# A nanobody against gliding motility protein GldC

The starting design was a nanobody (VHH) modelled against a largely helical face of gliding motility protein GldC from Sphingobacteriales bacterium UPWRP_1, with all three CDRs and part of the framework in contact. Every structure described here was generated by a model, and every effect on binding was predicted from those structures rather than measured.

Target sequence: MSQQQPENISRVSEITFSVGLNDSNIPVLLQWDADDHPVKGKKTCKSVLIALWDGDTKNTLRIDLWTKDMEVNEMNHFFFQTLITMSDTFERATGNAELSQKMRMFAQQFAQELKLKPPSGGK

Starting nanobody: EVQLVESGGGVVQPGGSLRLSCAASGSIASVRDTAWYRQAPGKQRELVALISGTGNTNSADSVKGRFTISRVNAKDTVYLQMNSLRPEDTALYYCYMLRDEDGEFYEYWGQGTLVTVSS

Folding the sequences together gives this model.
């Protein structure tokens, strides 16, 4: 069992998710925790999108979960903000500022077509 | 509340130039994106140009090469330089800002400034 973490690993940091399911196997509670997060204890959220690049199969695996009480308007805001932050990540990871900017332009058009209101000012 | 104030609209002949300005009336810390939109009579509002918090810019295909968005950091002011104006550029032009405040996203819109391109 000596090959569990063989090379260039100086420490391990874990991120955990807990999914509370009802009788119909629908998520009703999502909690997360991270070893490197400064706030201790499980934190609650309503939606999780996880994308995993599998280096062996060259495919993206996805885990998409949201609680039963997640509203459509909340989901729309979640996707808008996710599109914006994905463009930031893409630029940092690839250096492709031009395509990242096109992603940001799409995100703005997405929000405009949905007529999104600020989360704190509009339910 | 942050208020956006546009200026620089007016009447101009085809082929002419105008420079629109947008300034916030208060602090605009954490601005992620600033943009110009326009709406012509009977048309949907459309994105014209966008500048990100890191200074990267892009323009809609309909105005590419003619319109340039820019920002003067010291004044928290965003500009739209419009060159080679055409009658179809006639519209009400709106300033837009997206900011991140305490982990929440906020959208701010100006009241608009009218640009008329007439021969």
């Amino acid at each position: 069992m000596s090959q569990q973490q063989p090379e260039n690993i100086s420490r391990v940091s874990e991120i955990t998710f807990s999914v509370g399911l009802n009788d119909s196997n629908i998520p009703v509670l999502l909690q997360w925790d991270a070893d490197d997060h400064p706030v201790k204890g499980k934190k609650t959220c309503k939606s999780v999108l996880i994308a995993l690049w599998d280096g062996d199969t060259k495919n993206t695996l996805r885990i998409d979960l949201w609680t039963k009480d997640m509203e459509v308007n909340e989901m729309n805001h979640f996707f808008f903000q996710t599109l914006i932050t994905m463009s930031d990540t893409f630029e940092r990871a690839t250096g492709n500022a031009e395509l990242s900017q096109k992603m940001r332009m799409f995100a703005q058009q997405f929000a405009q077509e949905l007529k999104l209101k600020p989360p704190s000012g509009g339910k | 509340e942050v208020q956006l104030v546009e200026s620089g609209g007016g009447v101009v002949q085809p082929g002419g130039s105008l420079r629109l300005s947008c300034a916030a009336s208060g602090s605009i810390a954490s601005v992620r994106d600033t943009a110009w939109y326009r709406q012509a009579p009977g048309k949907q509002r459309e994105l014209v140009a966008l500048i990100s918090g890191t200074g990267n810019t892009n323009s809609a295909d309909s105005v590419k090469g003619r319109f340039t968005i820019s920002r003067v950091n010291a004044k928290d002011t965003v500009y739209l330089q419009m060159n080679s104006l055409r009658p179809e550029d006639t519209a009400l032009y709106y300033c837009y800002m997206l900011r991140d405040e305490d982990g929440e996203f906020y959208e701010y819109w100006g009241q608009g400034t009218l640009v008329t391109v007439s021969s």

Residues are numbered sequentially along each chain, not by an antibody scheme.

In CDR1, R32 formed a salt bridge with target D88 but also lay near the like charge of target R104, which paired with binder D33. In CDR2, L50 rested against target Q108 and made a backbone hydrogen bond to target Q101, while S52 leaned on target R104. Binder N56 hydrogen-bonded to target E91 and made another backbone bond to target Q101. Binder N58 covered target Q101 and M105, with framework L47 also meeting that methionine. In CDR3, Y96 lay against target Q108 and hydrogen-bonded to it, L98 contacted target F80 and I84, and F105 sat on target Q81 and I84.

## CDR2 and the edge of CDR3

The first variant combined S52->T/S59->R and was less likely to bind, by the model. Binder S52 had rested on target R104, and S59 had only grazed target M105. The variant could not be placed reliably, so its contacts were unknown. A branched threonine may have crowded the helix, or the arginine may have suited its surroundings poorly. The starting sequence remained the working design.

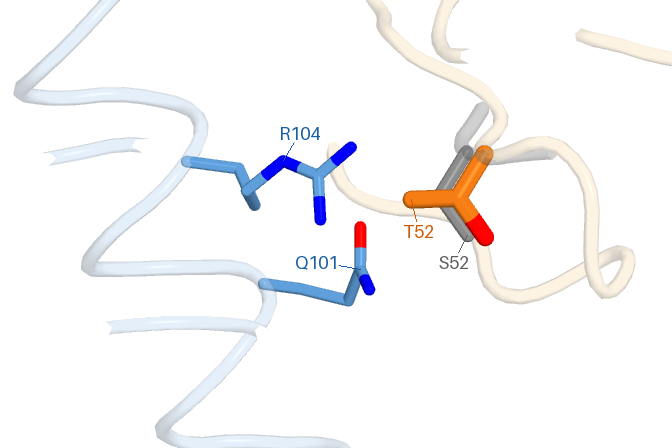
Binder S52->T beside target Q101 and R104, with the old side chain in gray, the new one in orange and target residues in blue. Each close-up shows one of several predicted models, with close polar atoms joined by dashes; the description keeps to bonds found in a majority of the models.

With S59->V/Y106->L, predicted affinity fell. Neither position had contributed much directly: binder S59 brushed target M105, and binder Y106 had no consistent partner. The model found no dependable pose for the variant, and those sparse contacts did not explain the loss. Both swaps were dropped.

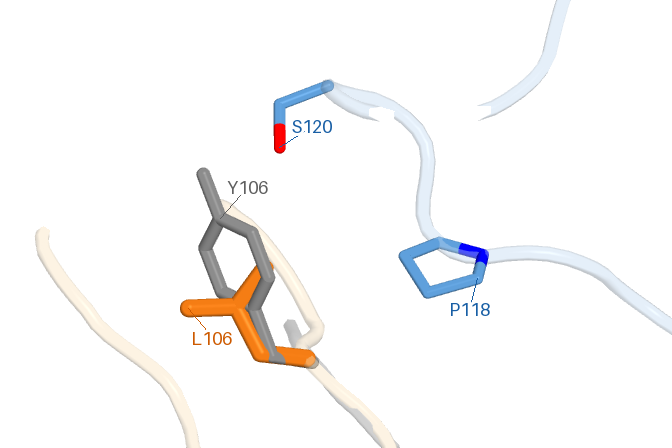
Binder Y106->L near target P118 and S120, with the variant overlaid on the earlier design's pose.

The single swap N56->G was disfavored by the calculation. The asparagine had tied CDR2 to target E91 and, through a backbone hydrogen bond, to target Q101. With glycine there, the binding pose became uncertain. Glycine has no side-chain amide to offer a carboxylate and also makes a loop more flexible, so both links may have suffered. N56 stayed.

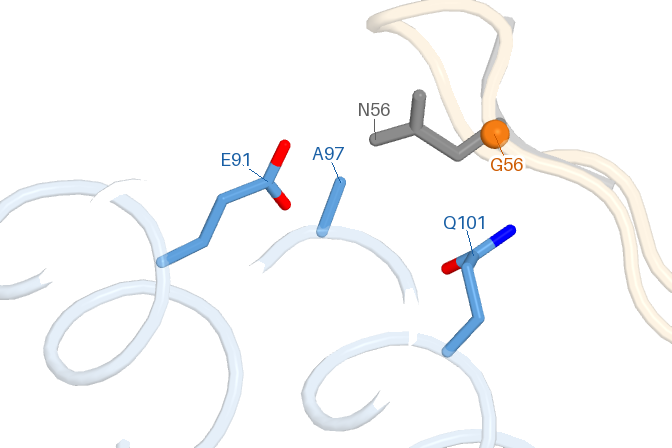
Binder N56->G with target E91, A97 and Q101.

## CDR3, the helix at target F80 and the target's tail

Y106->T/E107->W gave a better predicted binder and became the working design. Neither original residue had held a steady contact. The new W107 lay against target H77 and F80 on the helix and against target L116, K117, P118 and P119 in the C-terminal loop, whereas T106 only skimmed the two prolines. A broad indole ring suits such aromatic and aliphatic surfaces better than a charged glutamate does. The contacts pointed toward the tryptophan, although no variant separated the two swaps.

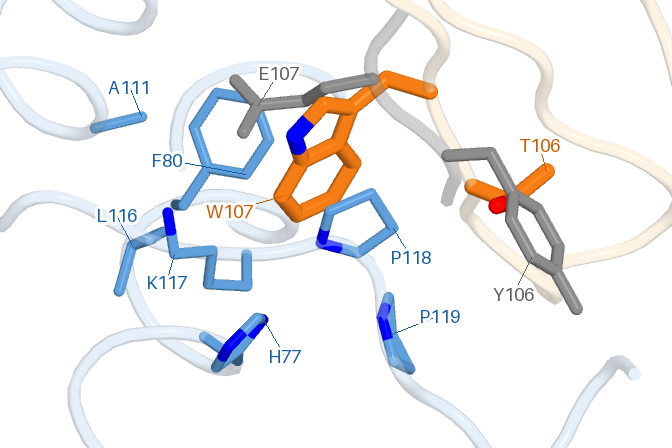
Binder Y106->T/E107->W with target H77, F80, A111 and the stretch from L116 to P119.

On that background, F105->W raised predicted affinity and was carried forward. In the working design, the phenylalanine had covered target Q81, I84 and T85. Tryptophan kept those contacts and added a hydrogen bond to target Q81. Its ring carries an NH donor that phenylalanine lacks, which probably suited a patch where polar side chains flank an isoleucine.

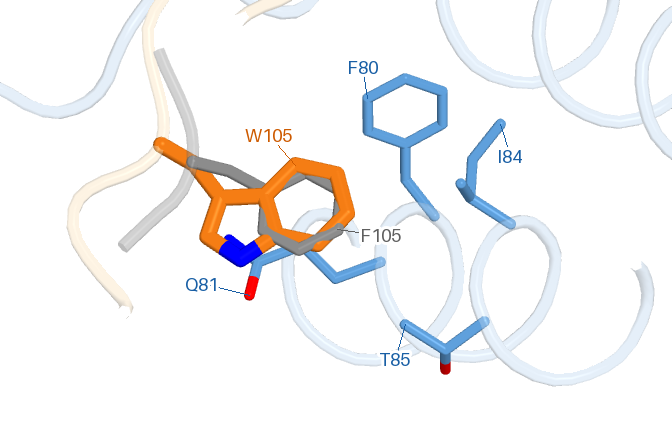
Binder F105->W beside target F80, Q81, I84 and T85.

## The central face around target Q101 to Q108

I51->Y/Y96->H left predicted affinity about the same, and the working design was retained. Binder position 51 had no stable contact with either side chain. Binder Y96 had pressed against target Q108 and hydrogen-bonded to it, but the shorter histidine hardly reached it. Meanwhile, binder L50 gained contact with target R104. A gain may have offset a loss, so the pair did not show that Y96 was dispensable.

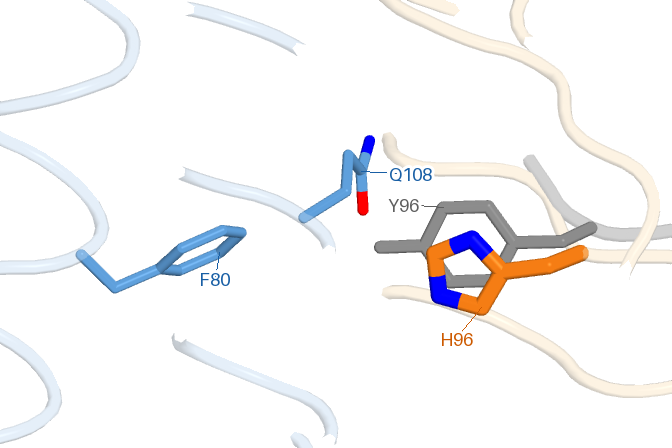
Binder Y96->H with target F80 and Q108.

Tried alone, S59->V was neither favored nor disfavored by the calculation and was not kept. Valine, like serine, only brushed target M105, as might be expected at the rim of an interface. This hinted that Y106->L had caused the loss in the earlier pair, though the working design had changed in between.

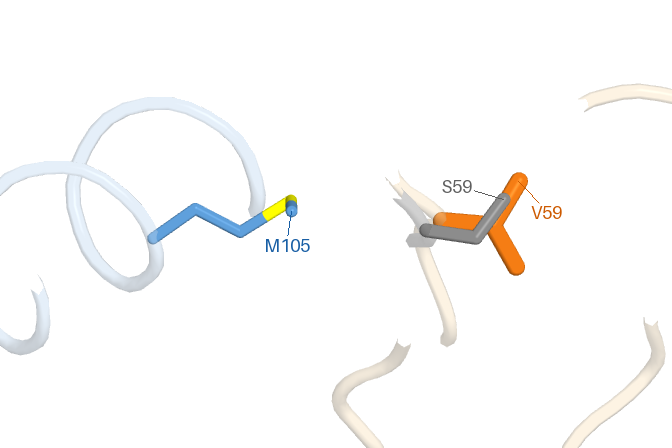
Binder S59->V next to target M105.

S52->G made a poorer predicted binder. Serine had lain against target R104, whereas glycine lost that contact and made only a glancing one with target Q101. Even this small side chain appeared to fill useful space or steady the loop, and it was retained.

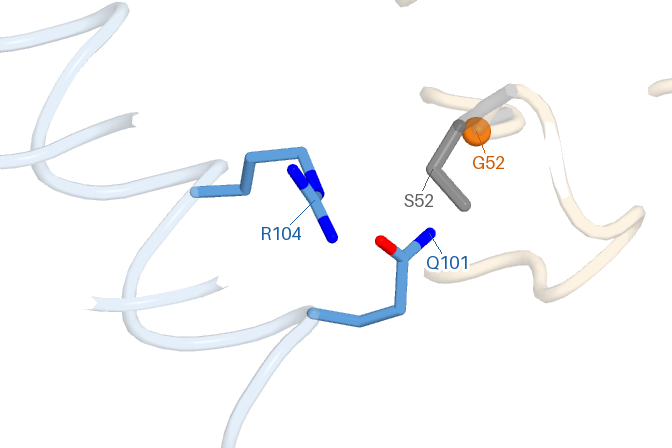
Binder S52->G with target Q101 and R104.

After N58->Y, the nanobody was less likely to bind, by the model. Asparagine had contacted both Q101 and M105 of the target, but tyrosine kept only the methionine, and binder S52 also came away from target R104. The bulky ring may have kept CDR2 from settling closely on the helix. The swap was discarded.

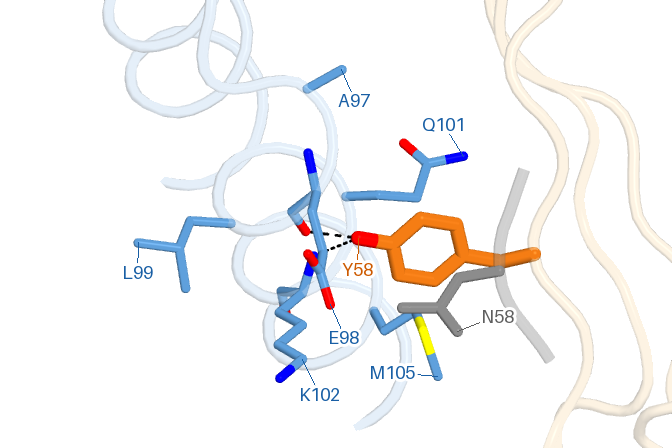
Binder N58->Y among target A97, E98, L99, Q101, K102 and M105.

With L98->Y, predicted affinity fell sharply. The CDR3 leucine had sat against target F80, and the tyrosine variant had no trustworthy pose. A plausible reading was that this nonpolar site had too little room for a longer, rigid ring, or no partner for its hydroxyl. Leucine remained.

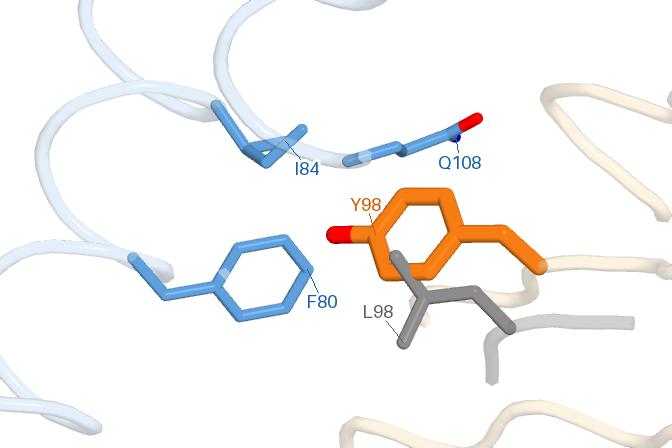
Binder L98->Y beside target F80, I84 and Q108.

L50->R was strongly disfavored by the calculation. In the working design, this leucine had nestled against target M105 and Q108, but with arginine the model could not settle on a binding pose. The swap put a long, positive side chain near target R104, so crowding and charge repulsion were both possible causes. The working design kept L50.

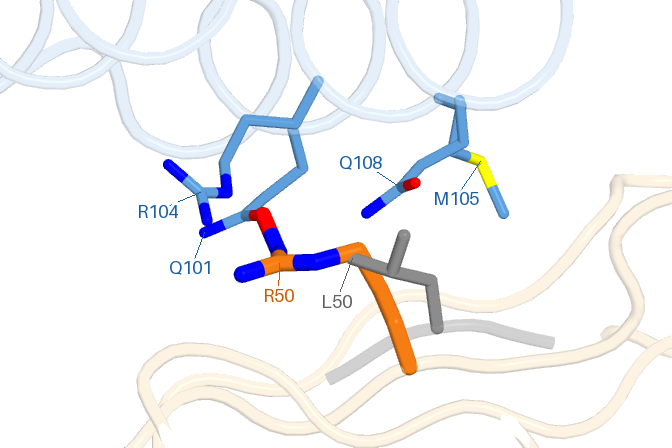
Binder L50->R facing target Q101, R104, M105 and Q108.

## The outer parts of CDR2 and CDR3

T54->A was about as likely to bind as the working design, by the model, and was not adopted. Threonine had made marginal contact with target E91, and alanine had no regular partner, while binder L50 picked up contact with target R104. The threonine's hydroxyl therefore seemed to contribute little.

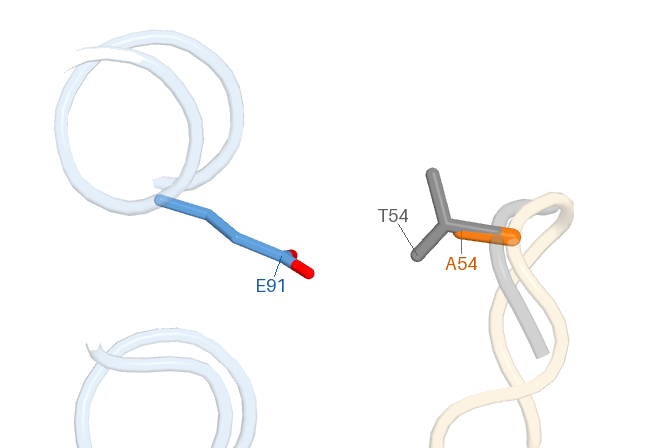
Binder T54->A near target E91.

The calculation favored D100->I, which entered the working design. Neither aspartate nor isoleucine touched the target consistently, and the differences appeared elsewhere. Framework Y37 gained a hydrogen bond to the backbone of target Q108, and binder W105 came onto target F80 as binder L98 left it. Replacing a charged residue with a branched, nonpolar one may have altered how CDR3 sat, but no direct contact explained the result.

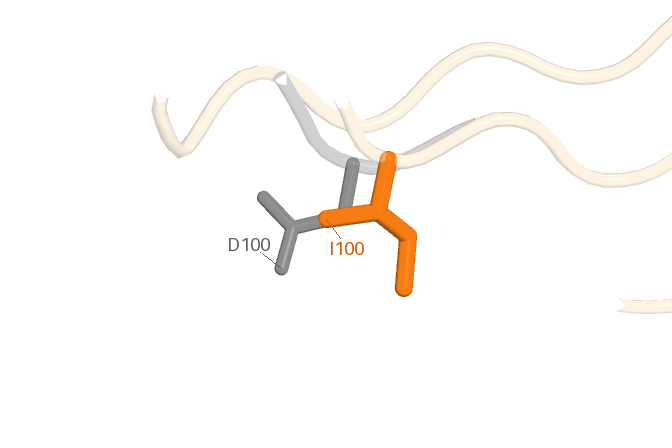
Binder D100->I, with no target residue close enough to be drawn.

## Where the CDRs meet, around target R104 and Q108

R32->S/L50->V produced a poorer predicted binder and was set aside. Serine gave up the salt bridge to target D88 and only grazed target R104, though it also removed the like charge beside that arginine. Valine contacted target Q101 and M105 but lacked leucine's reach to target Q108 and its backbone hydrogen bond to target Q101. The backbone bonds between binder Y37 and target Q108 and between binder N56 and target Q101 also disappeared. Any relief from repulsion was apparently outweighed, but the cost could not be assigned to either swap alone.

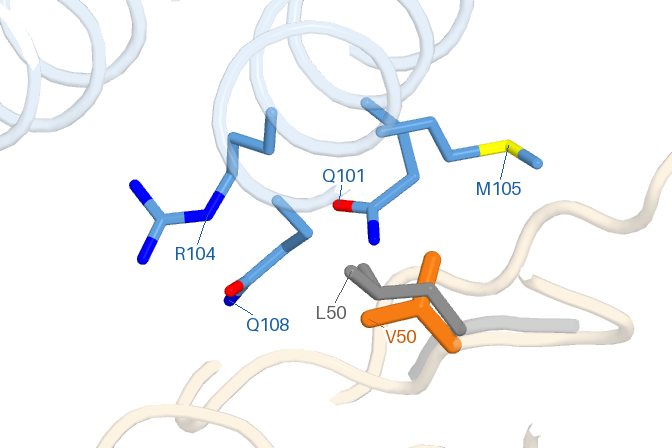
Binder L50->V with target Q101, R104, M105 and Q108.

Y96->L lowered predicted affinity. Tyrosine had supplied both a contact surface and a hydrogen bond for target Q108. Leucine scarcely met that glutamine, and binder D33 lost its own hydrogen bond to it. The tyrosine's length and hydroxyl probably mattered, and it was kept. Histidine had also lost these contacts without a net penalty, perhaps because its flat, polar ring fitted better or because the accompanying changes compensated.

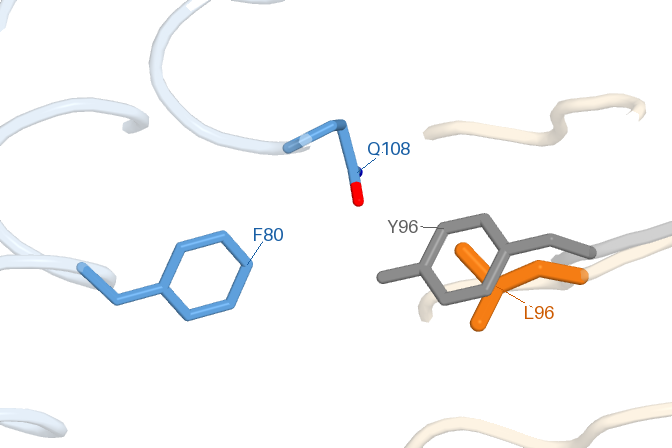
Binder Y96->L beside target F80 and Q108.

The variant L50->Q/S52->Q was far less likely to bind, by the model. Binder Q50 hydrogen-bonded to target Q108 but gave up leucine's close fit against target M105 and Q108, along with the backbone bond to target Q101. Binder Q52 pressed on target Q101, where serine had by then only brushed target Q101 and R104. Binder D33 lost both its salt bridge to target R104 and its hydrogen bond to target Q108. Two long polar side chains seemed a poor exchange for a compact, partly nonpolar surface, and neither was kept.

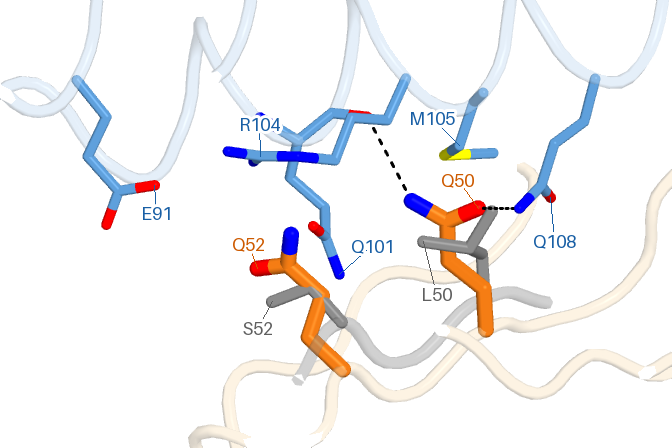
Binder L50->Q/S52->Q with target E91, Q101, R104, M105 and Q108.

With D33->N/N58->S, predicted affinity rose, and both swaps joined the working design. Binder N33 lost the aspartate's salt bridge to target R104 and hydrogen bond to target Q108, making only light contact with those residues and target I84. Binder S58 preserved the contacts with target Q101 and M105 and added a hydrogen bond to that glutamine, while binder L98 regained target I84. A small polar residue at binder position 58 may have allowed a closer fit, consistent with the tyrosine result, but the two swaps were not tested separately. The salt bridge was evidently not essential in this combination.

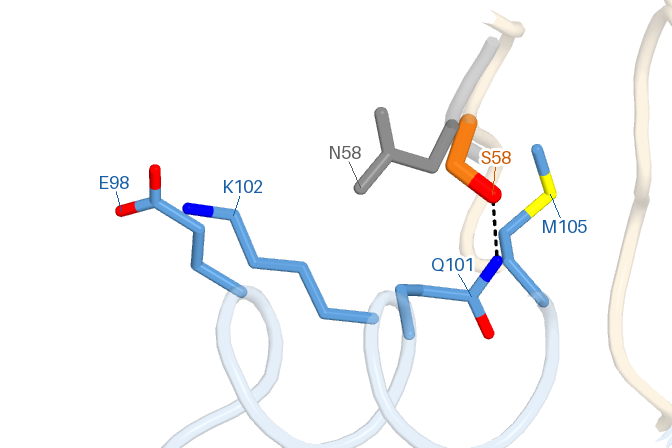
Binder N58->S beside target E98, Q101, K102 and M105.

## The whole interface

The best design overall carried D33->N/N58->S/D100->I/F105->W/Y106->T/E107->W. It was a far better predicted binder than the starting nanobody, and its interface was modelled with confidence.

Final nanobody: EVQLVESGGGVVQPGGSLRLSCAASGSIASVRNTAWYRQAPGKQRELVALISGTGNTSSADSVKGRFTISRVNAKDTVYLQMNSLRPEDTALYYCYMLRIEDGEWTWYWGQGTLVTVSS

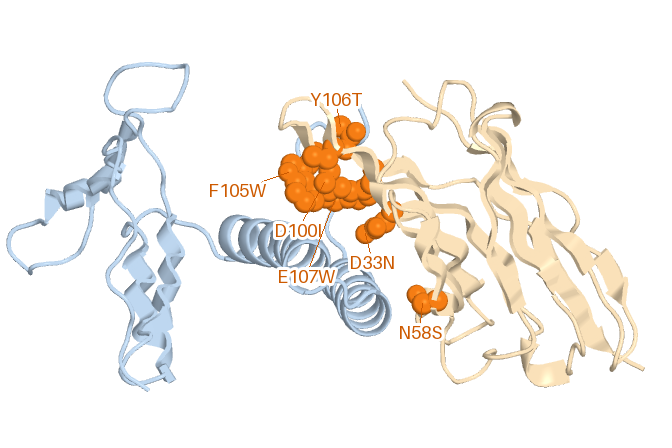
The whole final complex, with the target in pale blue, the binder in pale orange and side chains that differ from the start as orange spheres.

The predictions favored large aromatic side chains in CDR3. Binder W105 covered target F80, Q81, I84 and T85 and hydrogen-bonded to the glutamine, while W107, introduced together with T106, spanned the target's helix and C-terminal loop. Leucine was preferred to tyrosine at binder position 98, against target I84, and isoleucine to aspartate at position 100, apparently for indirect reasons.

Along the helix from target Q101 to Q112, the favored binder surface was compact: a nonpolar L50, small polar residues at 52 and 58, an N56 that also reached target E91, and Y96 hydrogen-bonded to target Q108. Binder R32 kept its salt bridge with target D88. The framework contributed too, with L47 on target M105, Y37 and R45 on target Q112, and Y37 bonded to the backbone of target Q108.

The calculations were largely indifferent to valine at binder position 59 and alanine at 54. They argued against glycine at 52 or 56, tyrosine at 58 and leucine at 96, and most strongly against tyrosine at 98, arginine at 50 and paired glutamines at 50 and 52.